User: An aspartate sits in a short loop amid the helices of this site on TrpR YerC/YecD, from Bacillota. My binder is an antibody Fv.

The target sequence is: MGKKIRTEAVDHLFDGILSLKTKEECYLFFEDVCTINELLSLSQRFEVAKMLMDKRTYLDISEKTGASTATISRVNRSLNYGNDGYEMVFQRLEEQKKESKE

The starting design is: VH: EVQLLESGGGLVQPGGSLRLSCAASGFTFSEYIMSWVRQAPGKGLEWVSSIKPDGNVIYYADSVKGRFTISRDNSKNTLYLQMNSLRAEDTAVYYCARAVDGGMLRYSGMGVWGQGTTVTVSS VL: QAVLTQPASLSASPGASASLTCTLRSGTLSRYISVYWYQQKPGSPPQYLLRYQSDSDKQQGSGVPSRFSGSKDASANAGILLISGLQSEDEADYYCMIRKDLLHVFGGGTKLTVL

Predicted starting complex, target first:
């Protein structure tokens, strides 16, 4: 009766996402699946999370990203109390930078 | 004073089961990430599992995944570890630990430790 | 899986400094990873010493003297615990720990002897 997010349909979506190989393929898929505003909102939250992990102030983040205080606060809650998704991804991106420079 | 008291350790045969408990006092238990960490005789520390304030499990070490279940009862200020299909290599002192900074995942390292309870798995 | 390597033992004189290393064997000990340090004396549970992620993101454990400090060596891919002004009661096992890929991973520990 309650709303679930861990469904067979969502699993299928993630199977599709995991099949993508390049940044260009990500653009093609997400531009079809998302509205422009949905995709830009996701990218804004991603940048907010990065700046929060770098200990930037809410004022700095708002000025740089255009995000509202409410959005920054919501991302901060997810960063601190969510599922560790931001930290995991940012750690992996740092590893990818090191590997490509080598 | 923050206190963590583990219980439920003992001698058990391989393949058996055991349930550990950790009674918490001196802090608002429901606001903290809690962990189990074990130490085999003469060996180092090994993280077992952690659980969020809301009862959603963070994760399990690969060595115990599928056999152990972490849980909590916030109304009783108690952390649990259900251990099934026990093996000789599960022999260890099991410590209950409270995170350094509440329910914050970024700072979920162990801050306060209990005295431990000993589990021996032997035929 | 992440592996943290610590030297098995280290000796240092009273009053000197000890530098305990905690090397991440695979992956990068990035600016987003906190390194936690623990002290364990025989027959006792571990005690939290400190956490170091960066100079602006660190925490000293309650009651832990300031002569204990954390840092990172990026070129060695390692966390560092510095103990200055060594005292006989600093003789103990020292463990590092990180959270990486949703898992907490401990180093193997270093036995510090103060001679």
């Amino acid at each position: 009766m309650g709303k679930k997010i861990r469904t067979e349909a969502v699993d299928h979506l993630f199977d599709g996402i995991l099949s993508l190989k390049t940044k260009e393929e990500c653009y093609l898929f997400f531009e079809d699946v998302c509205t422009i505003n949905e995709l830009l909102s996701l990218s804004q939250r991603f940048e907010v999370a990065k700046m929060l992990m770098d200990k930037r102030t809410y004022l700095d983040i708002s000025e740089k990203t255009g995000a509202s205080t409410a959005t920054i606060s919501r991302v901060n809650r997810s960063l601190n109390y969510g599922n560790d998704g931001y930290e995991m991804v940012f750690q992996r991106l740092e590893e990818q930078k090191k590997e490509s420079k080598e | 004073e923050v206190q963590l008291l583990e219980s439920g350790g003992g001698l058990v045969q391989p393949g058996g089961s055991l349930r550990l408990s950790c009674a918490a006092s001196g802090f608002t238990f429901s606001e903290y990430i809690m962990s189990w960490v074990r130490q085999a005789p003469g060996k180092g520390l090994e993280w077992v599992s952690s659980i969020k304030p809301d009862g959603n499990v963070i994760y399990y070490a690969d060595s115990v995944k599928g056999r152990f279940t972490i849980s909590r009862d916030n109304s009783k200020n108690t952390l649990y570890l259900q251990m099934n299909s026990l093996r000789a290599e599960d022999t260890a002192v099991y410590y209950c630990a409270r995170a350094v900074d509440g329910g914050m995942l970024r700072y979920s390292g162990m801050g306060v430790w209990g005295q431990g309870t000993t589990v021996t798995v032997s035929s | 899986q992440a592996v943290l390597t610590q030297p098995a033992s280290l000796s240092a004189s009273p009053g000197a400094s000890a530098s305990l290393t905690c090397t991440l064997r695979s992956g990068t000990l990035s600016r987003y990873i906190s390194v936690y340090w623990y002290q364990q004396k025989p027959g006792s549970p571990p005690q939290y010493l400190l956490r170091y992620q960066s100079d602006s993101d660190k925490q000293q454990g309650s009651g832990v003297p300031s002569r204990f400090s954390g840092s990172k060596d990026a070129s060695a891919n390692a966390g560092i615990l510095l103990i200055s002004g060594l005292q006989s009661e600093d003789e103990a096992d020292y463990y590092c720990m990180i959270r990486k890929d949703l898992l907490h991973v401990f180093g193997g520990g270093t036995k510090l002897t103060v001679l």

How should I read the comparisons?

Model: All structures and shifts in binding here are predictions, not measurements. Each design is compared with the baseline, the best so far. Binder residues are marked heavy or light and numbered sequentially along each chain; unmarked residues, like that aspartate, Asp84, are the target's.

User: What does heavy Arg106Glu/light Arg99Glu do?

Model: Heavy Arg106 rests against Leu79, near the like-charged Lys55, and light Arg99 forms a salt bridge with Asp84. Predicted affinity falls sharply, and no reliable pose emerges. A glutamate facing Asp84 is probably repelled, though the two changes cannot be separated.

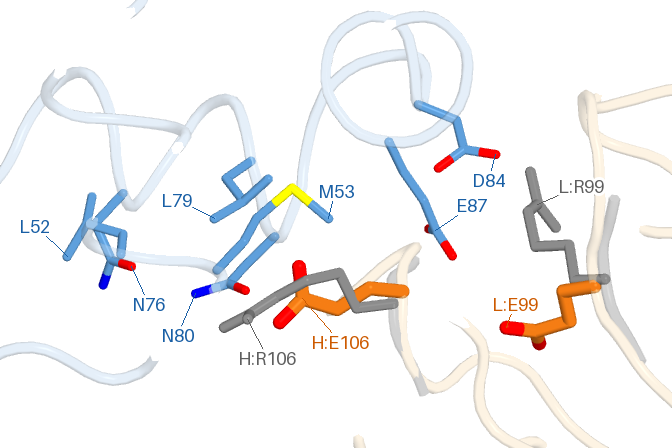
Heavy Arg106Glu/light Arg99Glu is laid onto the baseline pose near Leu79 and Asp84, with old side chains gray, new ones orange and target residues blue. Dashes in these pictures mark polar contacts in a single prediction; the discussion ignores those that don't recur across predictions.

User: And heavy Lys52Phe?

Model: Heavy Lys52 hydrogen bonds to Asn83 and the Gly82 backbone. The design ranks far lower and cannot be placed with confidence. A phenyl ring donates no hydrogen bonds, which likely makes it a poor partner for this polar loop.

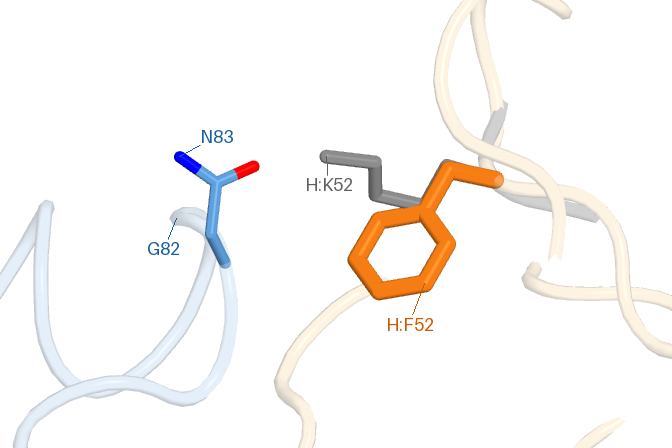
Heavy Lys52Phe is overlaid on the baseline pose beside Gly82 and Asn83.

User: What about light Tyr32Arg/Lys100Leu?

Model: Light Tyr32 lies against Met53, Phe90 and Glu94, while light Lys100 pairs with Glu95. The change is computed to be strongly unfavorable, leaving the pose uncertain. Putting a charge on a partly hydrophobic patch could be responsible, as could removing the salt bridge.

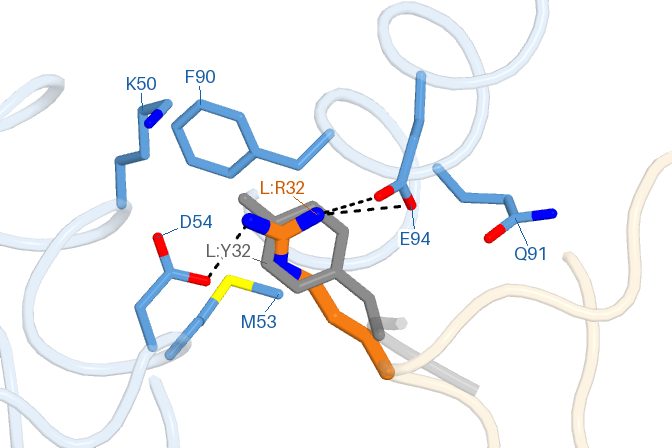
Light Tyr32Arg is shown with Met53, Phe90 and Glu94.

User: How does light Ser30Gln/Arg31Thr fare?

Model: Light Ser30 touches Glu94, and light Arg31 forms salt bridges with Asp54 and Glu94. The predicted effect is negative. There is no dependable pose to inspect, but losing the positive charge between two acids is a plausible cause.

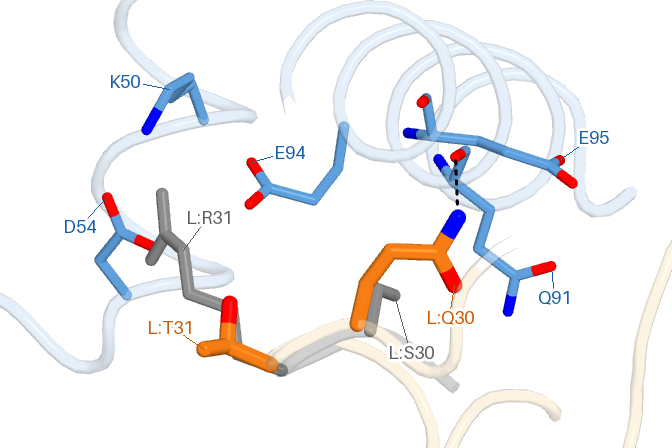
Light Ser30Gln/Arg31Thr appears near Asp54, Gln91 and Glu94.

User: And light Ser30Asn/Tyr32Phe?

Model: Both old residues touch Glu94, and the tyrosine also meets Met53 and Phe90. Predicted affinity rises, making this the baseline. Light Asn30 hydrogen bonds to the Gln91 backbone. Light Phe32 keeps the ring's contacts and adds Gln91, through packing and a hydrogen bond from its own backbone. Light Arg99 also gains a salt bridge with Glu87. Together, the changes may seat the loop more closely against the helix.

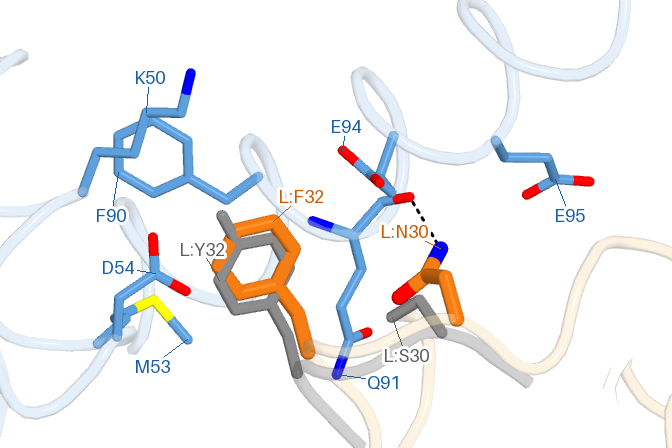
Light Ser30Asn/Tyr32Phe is drawn with Met53, Phe90, Gln91 and Glu94.

User: What happens with light Gly27Asn/Ser56Thr?

Model: Light Gly27 only grazes Glu95, as light Ser56 does Lys55. The ranking is about level, so the baseline stays. Light Asn27 lies against Glu95 and hydrogen bonds to it, while light Thr56 remains peripheral. The new bond may merely replace one with water.

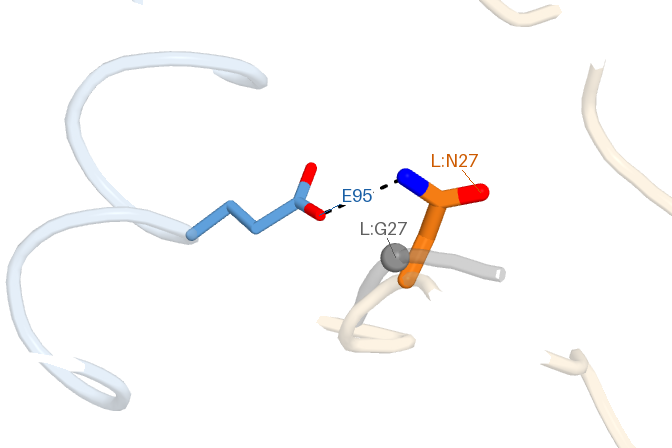
Light Gly27Asn is shown beside Glu95.

User: And light Thr28Ile/Arg31Lys?

Model: Light Thr28 rests on Glu95 and Lys98, and light Arg31 bridges Asp54 and Glu94. Predicted affinity is essentially unchanged, and neither change is kept. Light Ile28 retains the packing and adds a backbone hydrogen bond to Glu95; light Lys31 keeps only the Asp54 bridge. Small gains and losses may cancel.

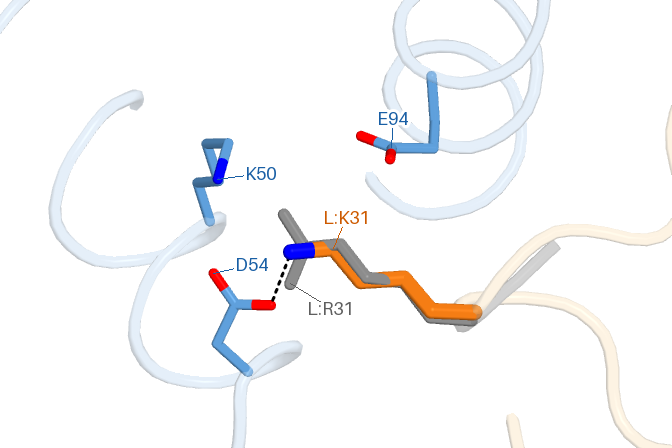
Light Arg31Lys appears among Lys50, Asp54 and Glu94.

User: What about light Asp57Gly/Leu102Ile?

Model: Light Asp57 contacts Lys55, and light Leu102 lies across Asp84 and Met88. This design ranks lower. The glycine makes no lasting contact, the isoleucine misses Met88, and heavy Leu105 loses Tyr81 and Gly82. Reduced packing probably explains the drop, whichever change causes it.

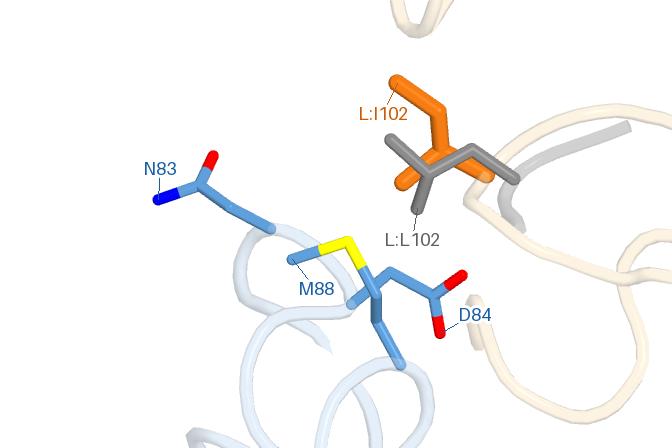
Light Leu102Ile is drawn with Asn83, Asp84 and Met88.

User: How does light Asn30Tyr/Asp57Arg compare?

Model: Light Asn30 bonds to the Gln91 backbone and touches Glu94; light Asp57 sits against Lys55. The predicted effect is strongly negative, with no trustworthy pose. The tyrosine may be too bulky, and the arginine may repel Lys55.

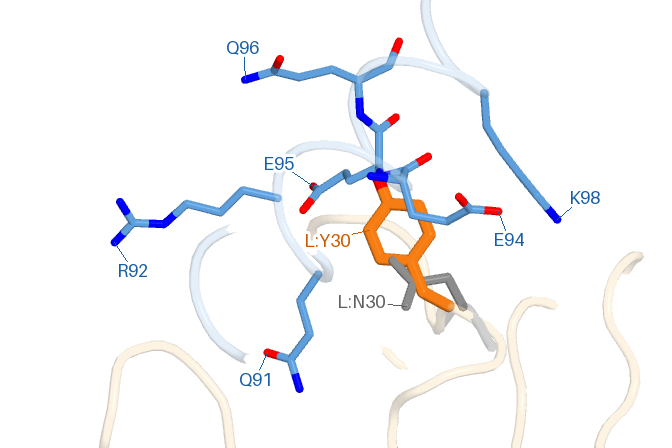
Light Asn30Tyr is laid onto the baseline pose near Gln91, Glu94 and Glu95.

User: And light Asn30Asp alone?

Model: The asparagine's partners are again Glu94 and the Gln91 backbone. Predicted affinity falls. Light Asp30 still touches Glu94 but loses the hydrogen bond, and light Phe32 loses Gln91 too. Aspartate has nearly the same shape, so the likely trouble is its missing donor group and its negative charge beside Glu94.

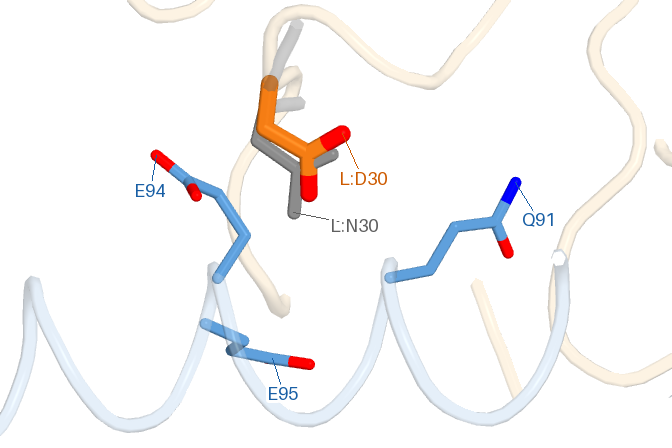
Light Asn30Asp is shown with Gln91, Glu94 and Glu95.

User: What does light Arg31Tyr/Lys100Arg do?

Model: Light Arg31 pairs with Asp54 and Glu94, and light Lys100 with Glu95. The change is computed to be unfavorable. Light Arg100 preserves its salt bridge, whereas light Tyr31 just leans on Asp54. The two lost bridges are the likelier cause, though neither change is isolated.

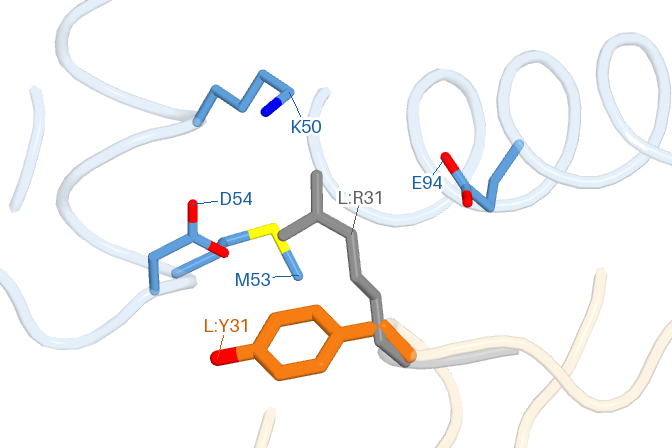
Light Arg31Tyr appears near Lys50, Asp54 and Glu94.

User: And light Arg99Lys?

Model: Light Arg99 bridges Asp84 and Glu87, packs against Asp84 and has a backbone hydrogen bond to Gln91. The design ranks higher and becomes the baseline. Light Lys99 keeps the bridges and the bond but not the packing, while heavy Arg106 trades a hydrogen bond with Asn80 for one to the Met53 backbone. These contacts do not clearly explain the gain.

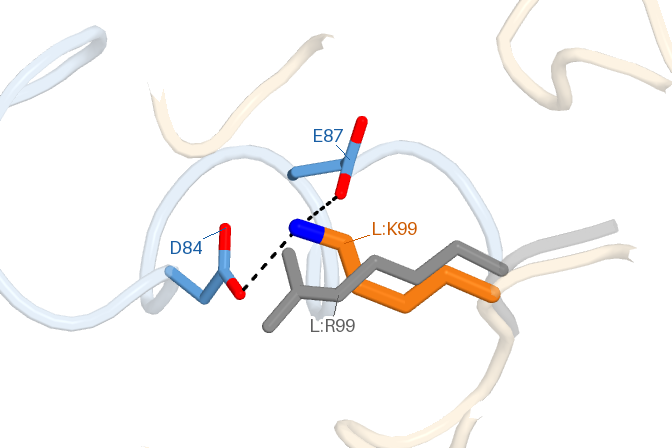
Light Arg99Lys is drawn with Asp84 and Glu87.

User: What about light Phe32Met/Lys99Tyr?

Model: Light Phe32 fits against Met53, Phe90, Gln91 and Glu94, and light Lys99 pairs with Asp84 and Glu87. Predicted affinity falls steeply, and the pose is unresolved. Methionine lacks the flat ring and tyrosine lacks the charge; either could matter.

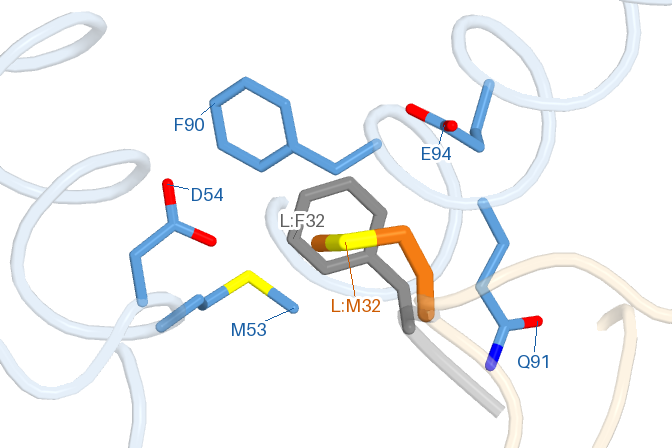
Light Phe32Met is shown near Met53, Phe90 and Gln91.

User: How does light Asn30His fare?

Model: Light Asn30 holds the Gln91 backbone and touches Glu94. The design ranks far lower. Light His30 keeps both contacts and presses against Gln91, but light Phe32 loses its packing and hydrogen bond there. The larger side chain may displace its neighbor, although the contacts hardly account for so large a drop.

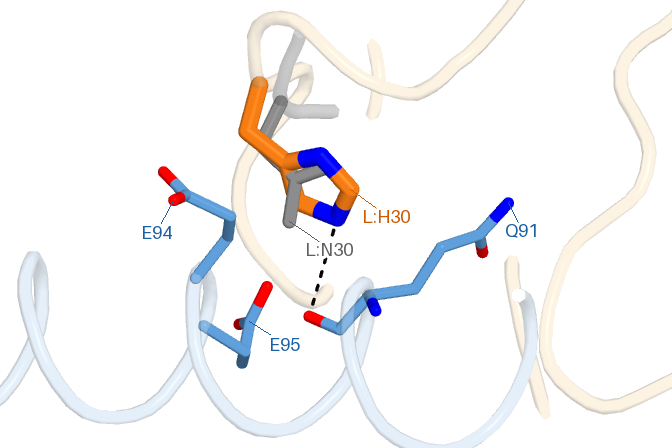
Light Asn30His appears with Gln91, Glu94 and Glu95.

User: And light Thr28Val?

Model: Light Thr28 lies against Glu95 and Lys98. The predicted effect is neutral, and the baseline stands. The similarly shaped valine touches the same pair, suggesting that the hydroxyl contributes little.

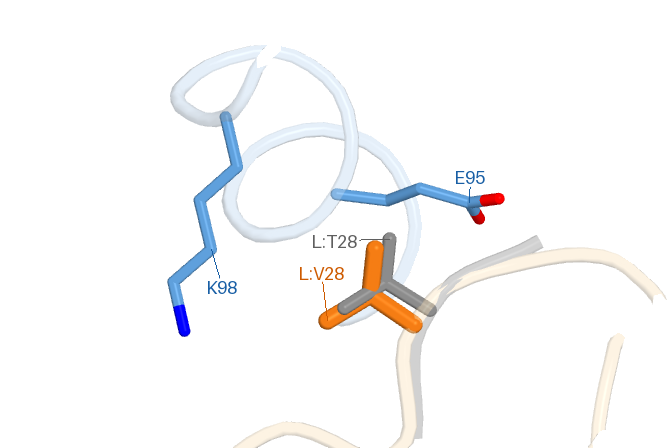
Light Thr28Val is drawn beside Glu95 and Lys98.

User: What happens with heavy Met104Asn/Ser108His?

Model: Heavy Met104 rests on Asn80 and Tyr81, while heavy Ser108 has no consistent partner. The change is computed to be favorable and joins the baseline. Heavy Asn104 only brushes Asn80, and heavy His108 only brushes Asp84. Heavy Lys52, however, exchanges its bond to Asn83 for one to the Asn80 backbone and a salt bridge with Asp84. Heavy Tyr59 bonds to the Asn83 backbone, while heavy Leu105 loses some loop contacts. The benefit thus seems indirect, through a rearranged grip on the loop.

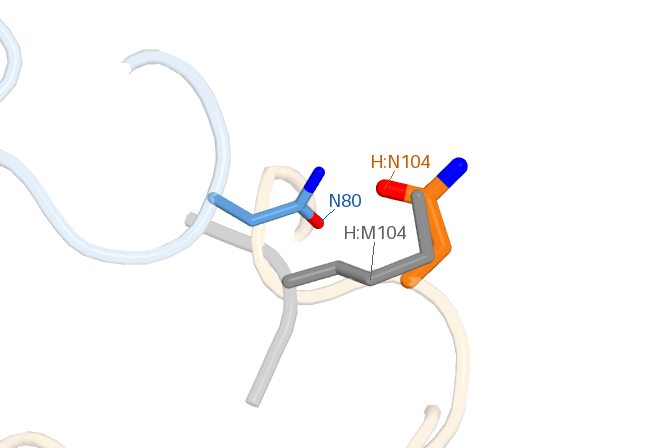
Heavy Met104Asn is shown by Asn80, with the old binder laid onto the new pose.

User: And heavy Lys52Val?

Model: Heavy Lys52 now bonds to the Asn80 and Gly82 backbones, lies against Tyr81 and pairs with Asp84. Predicted affinity falls a long way. Heavy Val52 makes no stable contact, and heavy Leu105 and heavy Arg106 lose hydrogen bonds. Like phenylalanine, valine lacks the charged donor this loop appears to need.

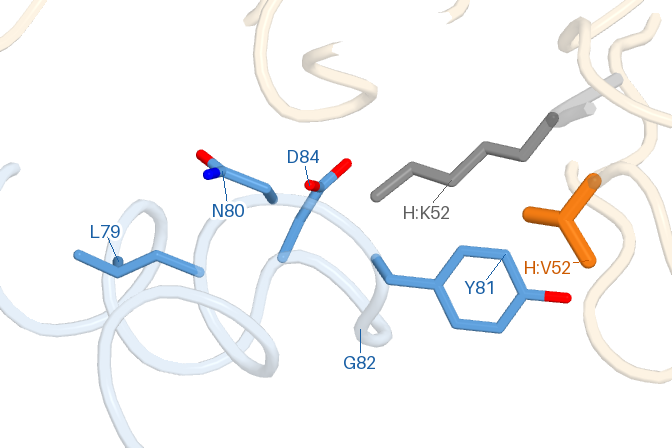
Heavy Lys52Val appears with Asn80, Tyr81, Gly82 and Asp84.

User: Which design is best overall?

Model: The one carrying light Ser30Asn/Tyr32Phe/Arg99Lys and heavy Met104Asn/Ser108His. It ranks far higher than the start, and its interface is predicted with confidence.

Its sequence is: VH: EVQLLESGGGLVQPGGSLRLSCAASGFTFSEYIMSWVRQAPGKGLEWVSSIKPDGNVIYYADSVKGRFTISRDNSKNTLYLQMNSLRAEDTAVYYCARAVDGGNLRYHGMGVWGQGTTVTVSS VL: QAVLTQPASLSASPGASASLTCTLRSGTLNRFISVYWYQQKPGSPPQYLLRYQSDSDKQQGSGVPSRFSGSKDASANAGILLISGLQSEDEADYYCMIKKDLLHVFGGGTKLTVL

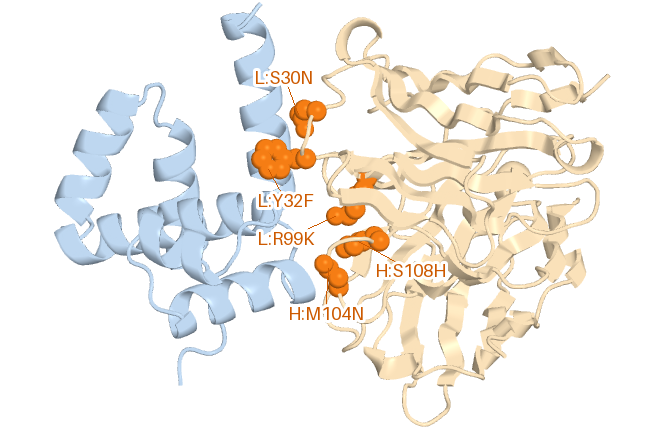
The whole complex shows the target in pale blue and the binder in pale orange, with side chains that differ from the start as orange spheres.

User: So what does this target want from a binder?

Model: The predictions favor positive side chains facing its acids: lysine at heavy 52 for Asp84 and the nearby backbone, lysine over arginine at light 99 for Asp84 and Glu87, and a basic residue at light 31 for Asp54. Along the helix, they favor a compact, neutral donor at light 30 together with an aromatic ring at light 32, best met here by asparagine and phenylalanine around Gln91.

Supporting contacts in the model join light Lys100 to Glu95, light Asp101 to Arg92, light Asp57 to Lys55, light Leu102 to Met88, and heavy Leu105 to Asn80 and Tyr81. Heavy Asn104 and heavy His108 are favored as a pair, while light 28 tolerates other beta-branched residues.

The predictions argue most directly against hydrophobic residues at heavy 52 and against an acid or a ring at light 30. Paired changes also suggest keeping the charges at light 31, 57 and 99 and the ring at light 32.